Biochemist: The surface to be covered is a patch of helices, strand and loop on diadenosine tetraphosphate hydrolase from Paenibacillus, and the binder is a 92-residue minibinder.

Target sequence: MNCKICELHKIQPQAIIQSTEFWIIRNTSSALLPGYCILEPRRHVTTWSDLTSKEIIEMGTLIQEIESRLKFEHHAEKVYVVTISEVVSHLHLHLIPRATGMQLRGLHLIEKAITSN

Starting binder: GLEGLSFEERMRRFVKVDAIARKALKGANADPDSPIQLEFFRIERKFYAAKDDKGYEAARKEMIAYLEKYAADFAKDPNLGAFGNEALPLLR

A model of the two together, with the target as the first chain:
């Protein structure tokens, strides 16, 4: 297995904040953005077209539920959902909370969040 | 109790319960794919999927049943014991 994400799922269980049938939610531990987490399929999937229907459906409900958690726990007014997966090809979604009143936002916030991890 | 609290106030109480539970489960060094953790995550999801008091109440009843189901496991681990004493009053 050459995938860093698959390996992390096995060797760093303390970074996992939630497990479901098809997905792992991993904590980034970002000091800049409390609550910033990454949603990763359990299966080594590298393209959107390779996700099963059940994986896609669960992803959508998880995004809704994580948004609710980030709203209540971290006062998120917006949650950016970003997928690049260029350096590590295992599909992964960044869920980046922008808290109420925060001046840093949009693409500038997304870039800073991702490059700081 | 929860009498007189808005849906949003109830959810903020659950956020406190959730933080206590996650700390307790992590301290017990439980496998995130174990039944005790997977069932917790399933119920946690129901709280965050809830949109009104009815959805909140359904999730709350499931959480209480979960705590009863795993009471013996909780009793064996001092990290999990703190969950019941600190979190349950917030659910009742």
């Amino acid at each position: 297995m050459n995938c860093k994400i698959c390996e992390l799922h096995k060797i760093q269980p303390q970074a996992i904040i939630q497990s479901t049938e098809f997905w792992i939610i991993r904590n980034t531990s970002s000091a800049l953005l409390p609550g910033y987490c990454i949603l990763e399929p359990r299966r080594h999937v590298t393209t959107w077209s390779d996700l099963t229907s059940k994986e896609i459906i669960e992803m959508g409900t998880l995004i809704q539920e994580i948004e609710s958690r980030l709203k209540f726990e971290h006062h998120a007014e917006k949650v950016y959902v970003v997928t690049i997966s260029e350096v590590v090809s295992h599909l992964h979604l960044h869920l980046i909370p922008r808290a109420t009143g925060m001046q840093l936002r949009g693409l500038h916030l997304i870039e800073k969040a991702i490059t700081s991890n | 109790g929860l009498e007189g609290l808005s849906f949003e106030e109830r959810m903020r109480r659950f956020v406190k319960v959730d933080a206590i539970a996650r700390k307790a489960l992590k301290g017990a060094n439980a496998d995130p794919d174990s039944p005790i953790q997977l069932e917790f995550f399933r119920i946690e999801r129901k709280f965050y999927a809830a949109k009104d008091d009815k959805g909140y109440e359904a999730a709350r009843k499931e959480m209480i049943a979960y705590l009863e189901k795993y009471a013996a496991d909780f009793a064996k681990d001092p990290n999990l014991g703190a969950f019941g004493n600190e979190a349950l009053p917030l659910l009742r």

How do they meet?

Structural biologist: All structures and outcomes here come from computation, with no experimental measurement. The binder's first helix lies against target F72 and E73 and reaches I17 and Q14. The following loop meets target P13, I16 and R42, and the second helix covers target I17 to S19 and a helical face from E58 to R69. This design is the current lead until a variant improves on it.

Biochemist: What happens with the binder mutations K26A and L38K?

Structural biologist: K26, in the first helix, rests on target Q14 and hydrogen-bonds to its backbone, while L38, in the second, grazes target S19. The pair is predicted to be very harmful, and no reliable pose emerges. Losing the hydrogen bond or placing a charge near the target's strand could be responsible.

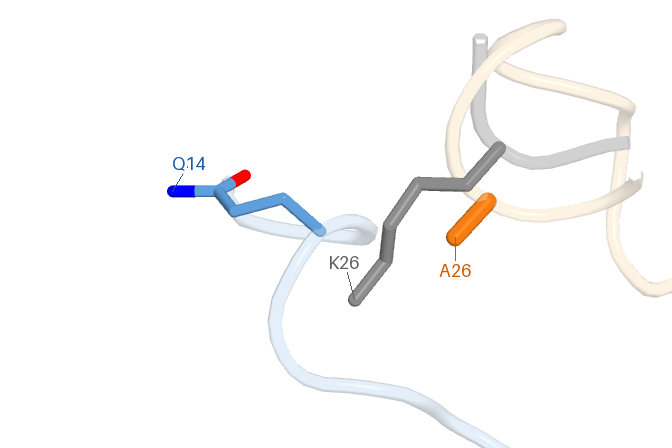
K26A beside target Q14, with the old side chain gray, the new one orange and target residues blue. Dashes in these pictures mark polar contacts in a single prediction; the description keeps to bonds found in a majority of the models.

Biochemist: And M11A with Y48L?

Structural biologist: M11, in the first helix, contacts target F72. Y48, in the second, lies across target E65, S68 and R69, with a backbone hydrogen bond to S68. The predicted effect is strongly negative, leaving the binder's placement uncertain. Both replacements are smaller, so they may leave too little surface against the target helix.

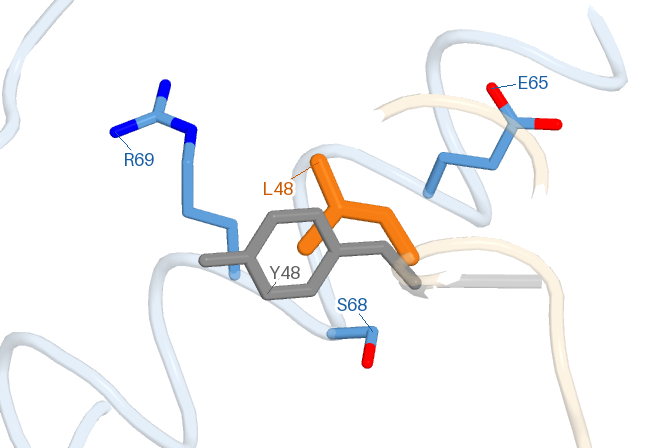
Y48L laid onto the earlier pose, with target E65, S68 and R69.

Biochemist: What about D33K with F41H?

Structural biologist: D33, in the loop, forms a salt bridge with target R42, and F41, in the second helix, covers target I17, Q18 and S19. This variant is predicted to be harmless but no better, so the current lead stays. The pose shifts: K33 lies against target E21, and H41 only brushes target Q18 to T20. Binder R22 trades its hydrogen bond to the target's I17 backbone for a salt bridge with E73, which may help offset the losses.

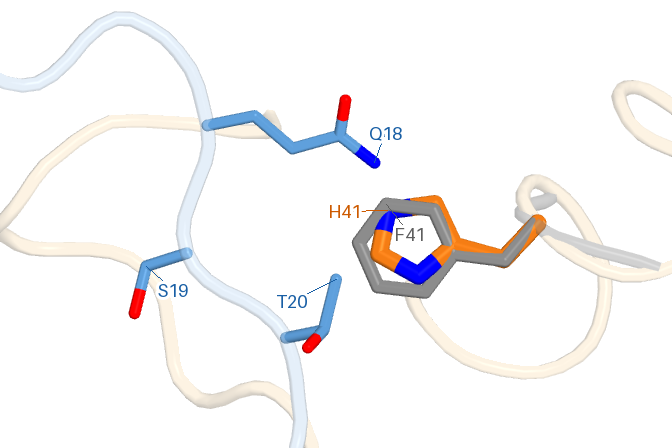
F41H near target Q18, S19 and T20, with the old binder laid onto the new pose.

Biochemist: How does F41Y fare with R45K?

Structural biologist: Near F41 in the second helix, R45 makes salt bridges with target E58 and E65, hydrogen-bonds to T61 and leans on L62. The mutations are predicted to be severely harmful, with no dependable pose. Lysine keeps the charge but lacks arginine's broad head for engaging several partners, a plausible cause, though the tyrosine hydroxyl may contribute.

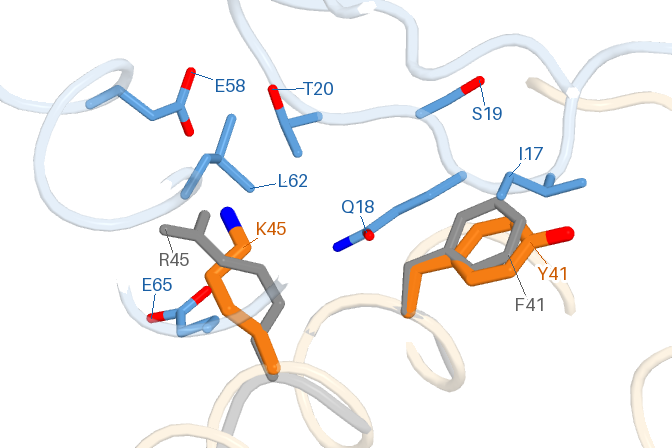
R45K and F41Y laid onto the earlier pose, with target I17 to T20, E58, L62 and E65.

Biochemist: Suppose we take M11I and K26H.

Structural biologist: These alter the first helix's contacts with target F72 and Q14, respectively. The predicted effect is large and negative, and the complex has no convincing arrangement. Branched isoleucine and ring-shaped histidine may both lack the reach of the flexible originals.

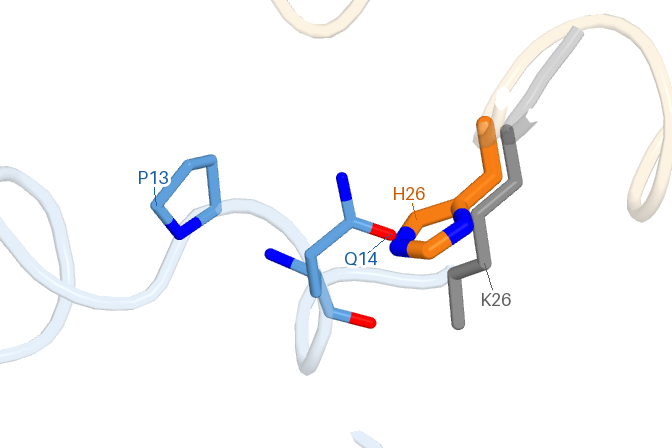
K26H laid onto the earlier pose, near target P13 and Q14.

Biochemist: What do D18Y and P32T do?

Structural biologist: D18, in the first helix, just reaches target R69, and P32, in the loop, sits on target P13 and I16. Together they are predicted to be harmful. Y18 now lies against target R69 and E73, but T32 keeps only I16, and binder R22 loses its hydrogen bond to target I17. The added bulk may fit poorly, or the loop may miss proline's rigidity.

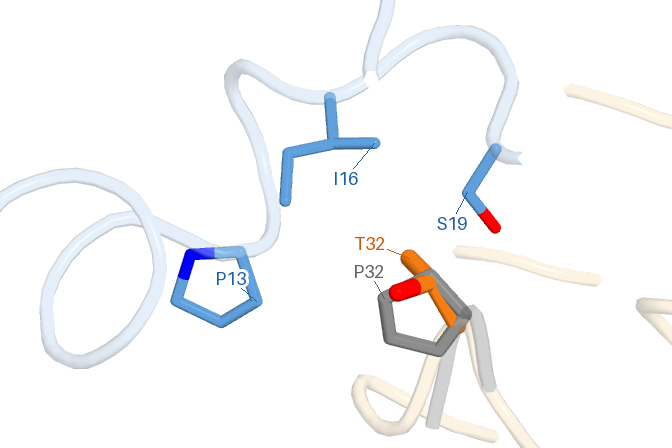
P32T with target P13, I16 and S19.

Biochemist: And D33Q with F41S?

Structural biologist: These replace the salt-bridge partner of target R42 and the ring over target I17 to S19. The predicted effect is negative. Q33 scarcely reaches target E21, and S41 has no consistent partner. Despite new polar contacts elsewhere, binder P32, R45 and A49 lose their packing on target I16, L62 and E65, respectively, which suggests a looser fit.

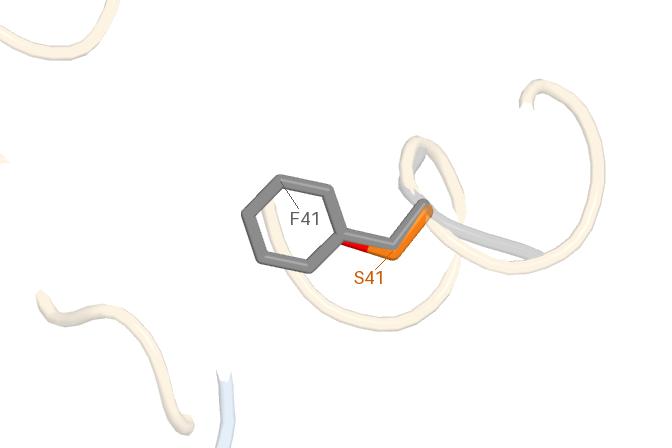
F41S, with the old binder laid onto the new pose and no target residue close enough to draw.

Biochemist: What comes of R12H with R45N?

Structural biologist: R12, in the first helix, lies on target F72 and hydrogen-bonds to its backbone, while R45 bridges target E58 and E65. Replacing both is predicted to be highly harmful, and no trustworthy pose remains. Shorter, largely uncharged side chains probably cannot reproduce those interactions.

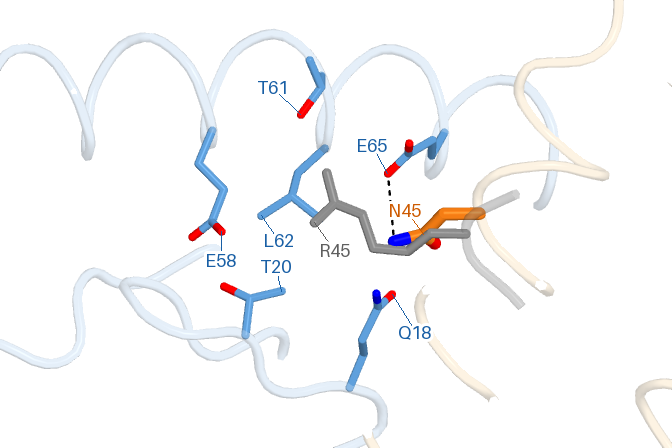
R45N with target E58, T61, L62 and E65.

Biochemist: How about R22M and D33E?

Structural biologist: R22, in the first helix, hydrogen-bonds to the backbone of target I17, and D33 pairs with target R42. Here the predicted effect is strongly negative, with the pose unresolved. Methionine cannot supply arginine's polar contacts, which seems the likelier cause because other replacements of D33 still give a pose.

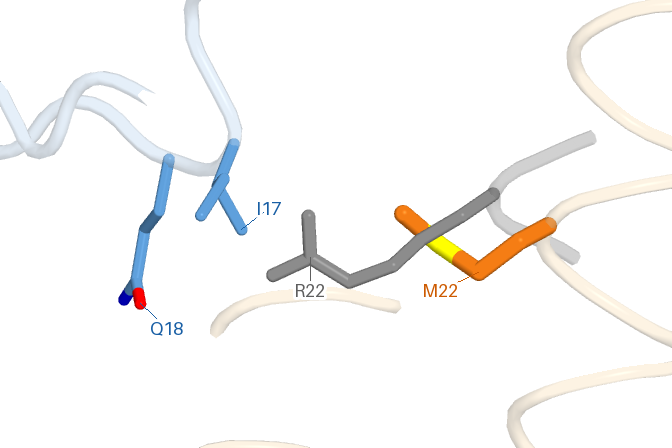
R22M near target I17 and Q18.

Biochemist: What about V15A with D18G?

Structural biologist: Both are in the first helix, where V15 touches target F72 and E73 and D18 skims target R69. The pair is predicted to be very helpful and becomes the current lead. A15 keeps both contacts, while G18 makes no lasting one. Binder R22 gains a salt bridge with target E73, R12 a hydrogen bond to target H75, and P32 a backbone hydrogen bond to target S19. The hydrogen bonds from R22 to target I17 and from Y48 to target S68 disappear. Smaller side chains may let the helix settle better, though neither mutation can be credited alone.

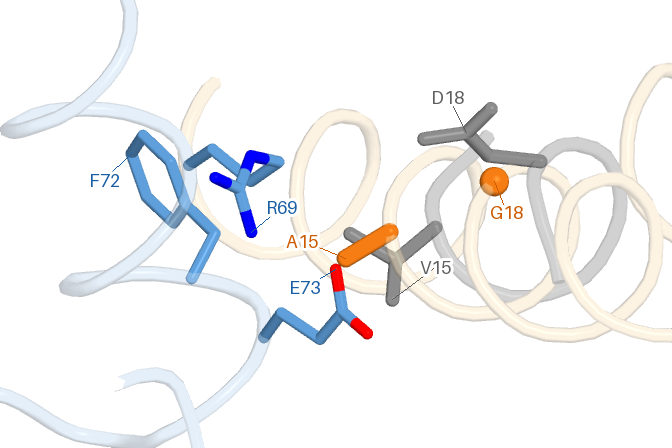
V15A and D18G facing target R69, F72 and E73.

Biochemist: On that background, what do D33Y and R45K do?

Structural biologist: D33 now hydrogen-bonds to target S19 as well as pairing with R42, and R45 still spans target E58 and E65. The variant is predicted to be harmful. Y33 spreads over target I16, S19, I24 and R42. K45 keeps target T61 and E65 but loses E58 and L62, and binder K26 leaves target Q14. The thinner network at position 45 may outweigh the ring's new packing.

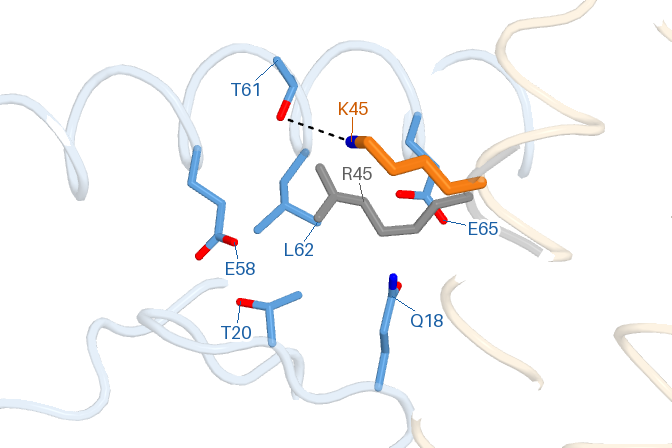
R45K with target E58, T61, L62 and E65.

Biochemist: And M11Q with R22Q?

Structural biologist: M11 rests on target F72. In the current lead, R22 touches target I17 and pairs with E73, although it sits near the like charge of R69. The predicted effect is sharply negative, without a credible pose. The variant probably suffers from a polar group beside the aromatic ring, the lost salt bridge, or both.

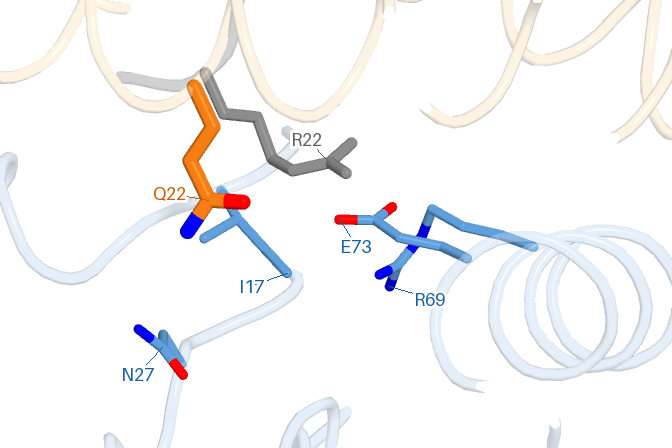
R22Q laid onto the earlier pose, with target I17, N27, R69 and E73.

Biochemist: What happens with D33F and A49R?

Structural biologist: D33 holds target S19 and R42 through polar contacts, and A49, in the second helix, touches target E65. These mutations are predicted to be helpful, and they join V15A and D18G in the current lead. F33 covers target I16, S19, I24 and R42, and R49 adds a salt bridge to E65, although binder K26 lets go of target Q14. Burying the isoleucines and complementing the glutamate could each contribute. Tyrosine makes the same contacts as F33, which strengthens the suspicion against its companion mutation, R45K.

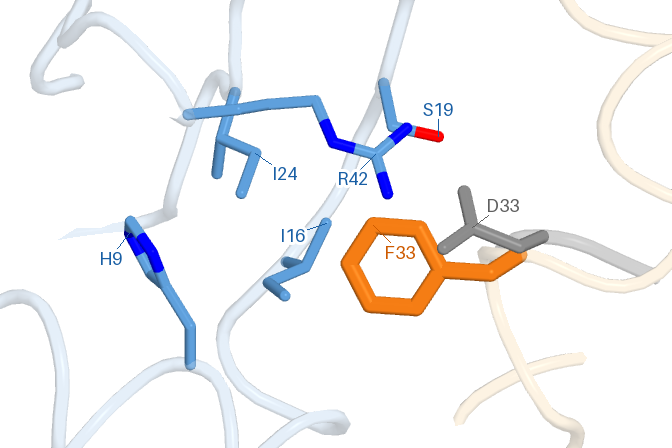
D33F among target H9, I16, S19, I24 and R42.

Biochemist: How does L38M go with F41S?

Structural biologist: L38 now sits against target S19, and F41 against target I17 to S19. The combination is predicted to be harmless, with no real gain, so it is not kept. M38 reaches target S19 and T20, while S41 hydrogen-bonds to target Q18 and the S19 backbone. These contacts may make up for the missing ring.

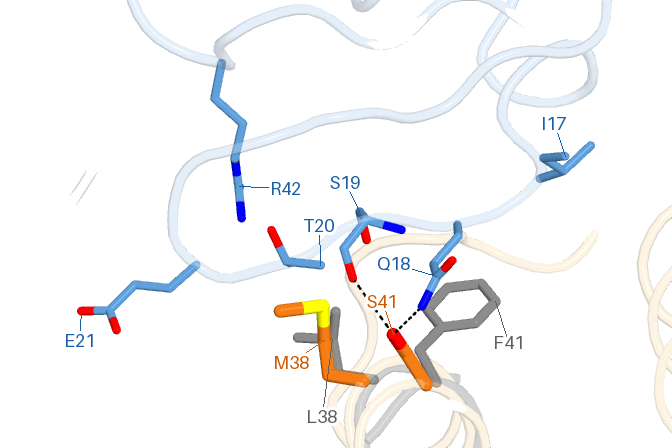
F41S and L38M beside target I17 to E21 and R42.

Biochemist: And A19M with F41S?

Structural biologist: A19, in the first helix, has only a glancing contact with target E73, while F41 covers the target's strand. The predicted effect is neutral, and the current lead stands. M19 packs against target E73 and S41 hydrogen-bonds to target Q18, but binder E44 comes near the like charge of E73. Gains and losses may roughly cancel.

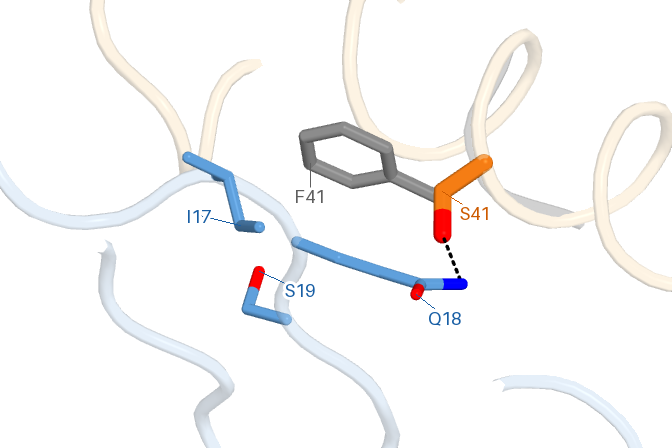
F41S with target I17, Q18 and S19.

Biochemist: What about F41S with E86Q?

Structural biologist: This pairs the same strand contact with E86, which is in the fourth helix and has no persistent target partner. The variant is predicted to be very harmful. S41 touches target Q18 and hydrogen-bonds to the S19 backbone, and Q86 stays out of the interface. The contacts do not explain so large a drop. Serine at 41 may be tolerated only when another mutation adds packing.

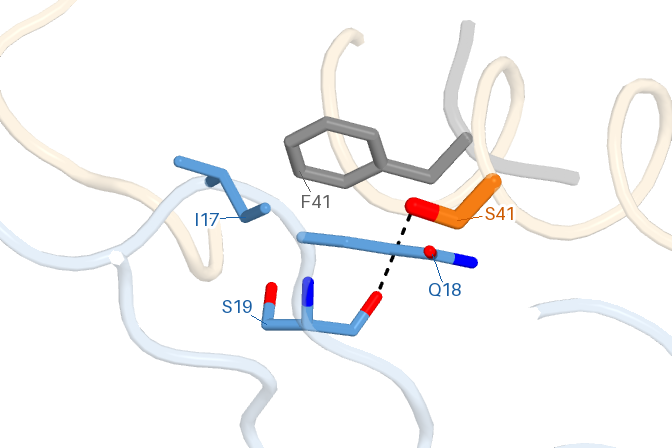
F41S beside target I17, Q18 and S19.

Biochemist: What do A15N and N29S do?

Structural biologist: A15 lies against target F72 and E73, and N29, in the loop, touches and hydrogen-bonds to target Q14. The predicted effect is heavily negative. N15 keeps only E73, binder R12 also loses its packing on F72, and S29 no longer holds Q14. Asparagine probably suits the aromatic surface poorly, and serine may be too short, so both ends of this stretch weaken.

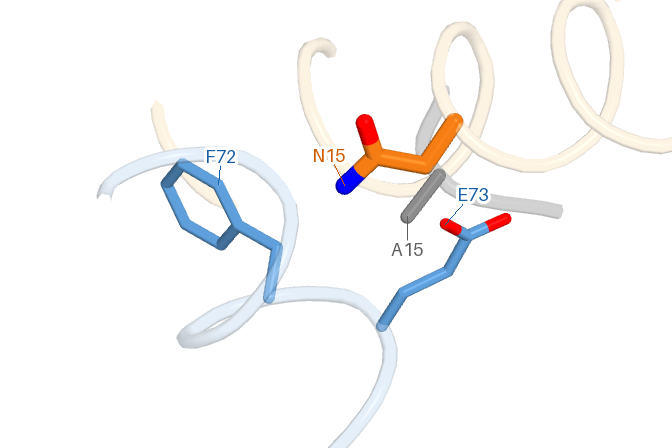
A15N next to target F72 and E73.

Biochemist: Which design comes out best overall?

Structural biologist: The one carrying V15A, D18G, D33F and A49R. It is predicted to be far better than the start, with a confidently modelled interface.

Final binder: GLEGLSFEERMRRFAKVGAIARKALKGANADPFSPIQLEFFRIERKFYRAKDDKGYEAARKEMIAYLEKYAADFAKDPNLGAFGNEALPLLR

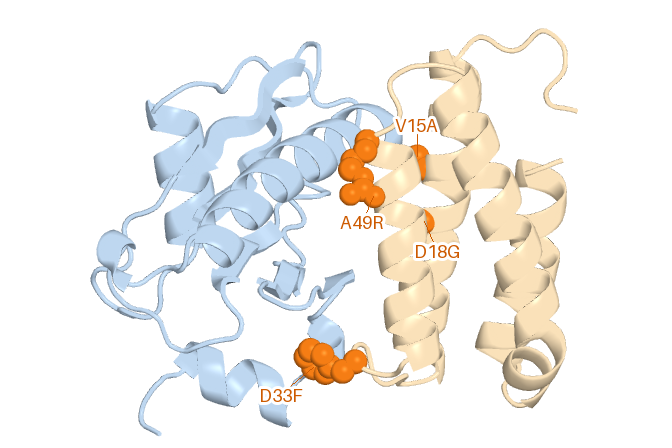
The final complex, with the target pale blue, the binder pale orange and side chains that differ from the start as orange spheres.

Biochemist: So what does this target want from a binder?

Structural biologist: Mutations come in pairs, so single positions are inferences. Around target F72, the predictions favor methionine at binder position 11, arginine at 12 and a small nonpolar residue at 15, together with glycine at 18. They favor arginine at 22 for target E73, and arginines at 45 and 49 for the acidic patch of E58 and E65, with Y48 lying along that target helix. In the binder's loop, they favor N29 for target Q14, P32 for P13 and I16, and phenylalanine at 33 over I16 and I24. Binder F41 is the safer cover for the target's strand, although smaller polar residues pass in some combinations. The predictions argue against shortening or neutralizing the interface arginines, even with lysine at 45, against putting polar side chains at 11 or 15, and against assuming that a residue outside the interface is free to change.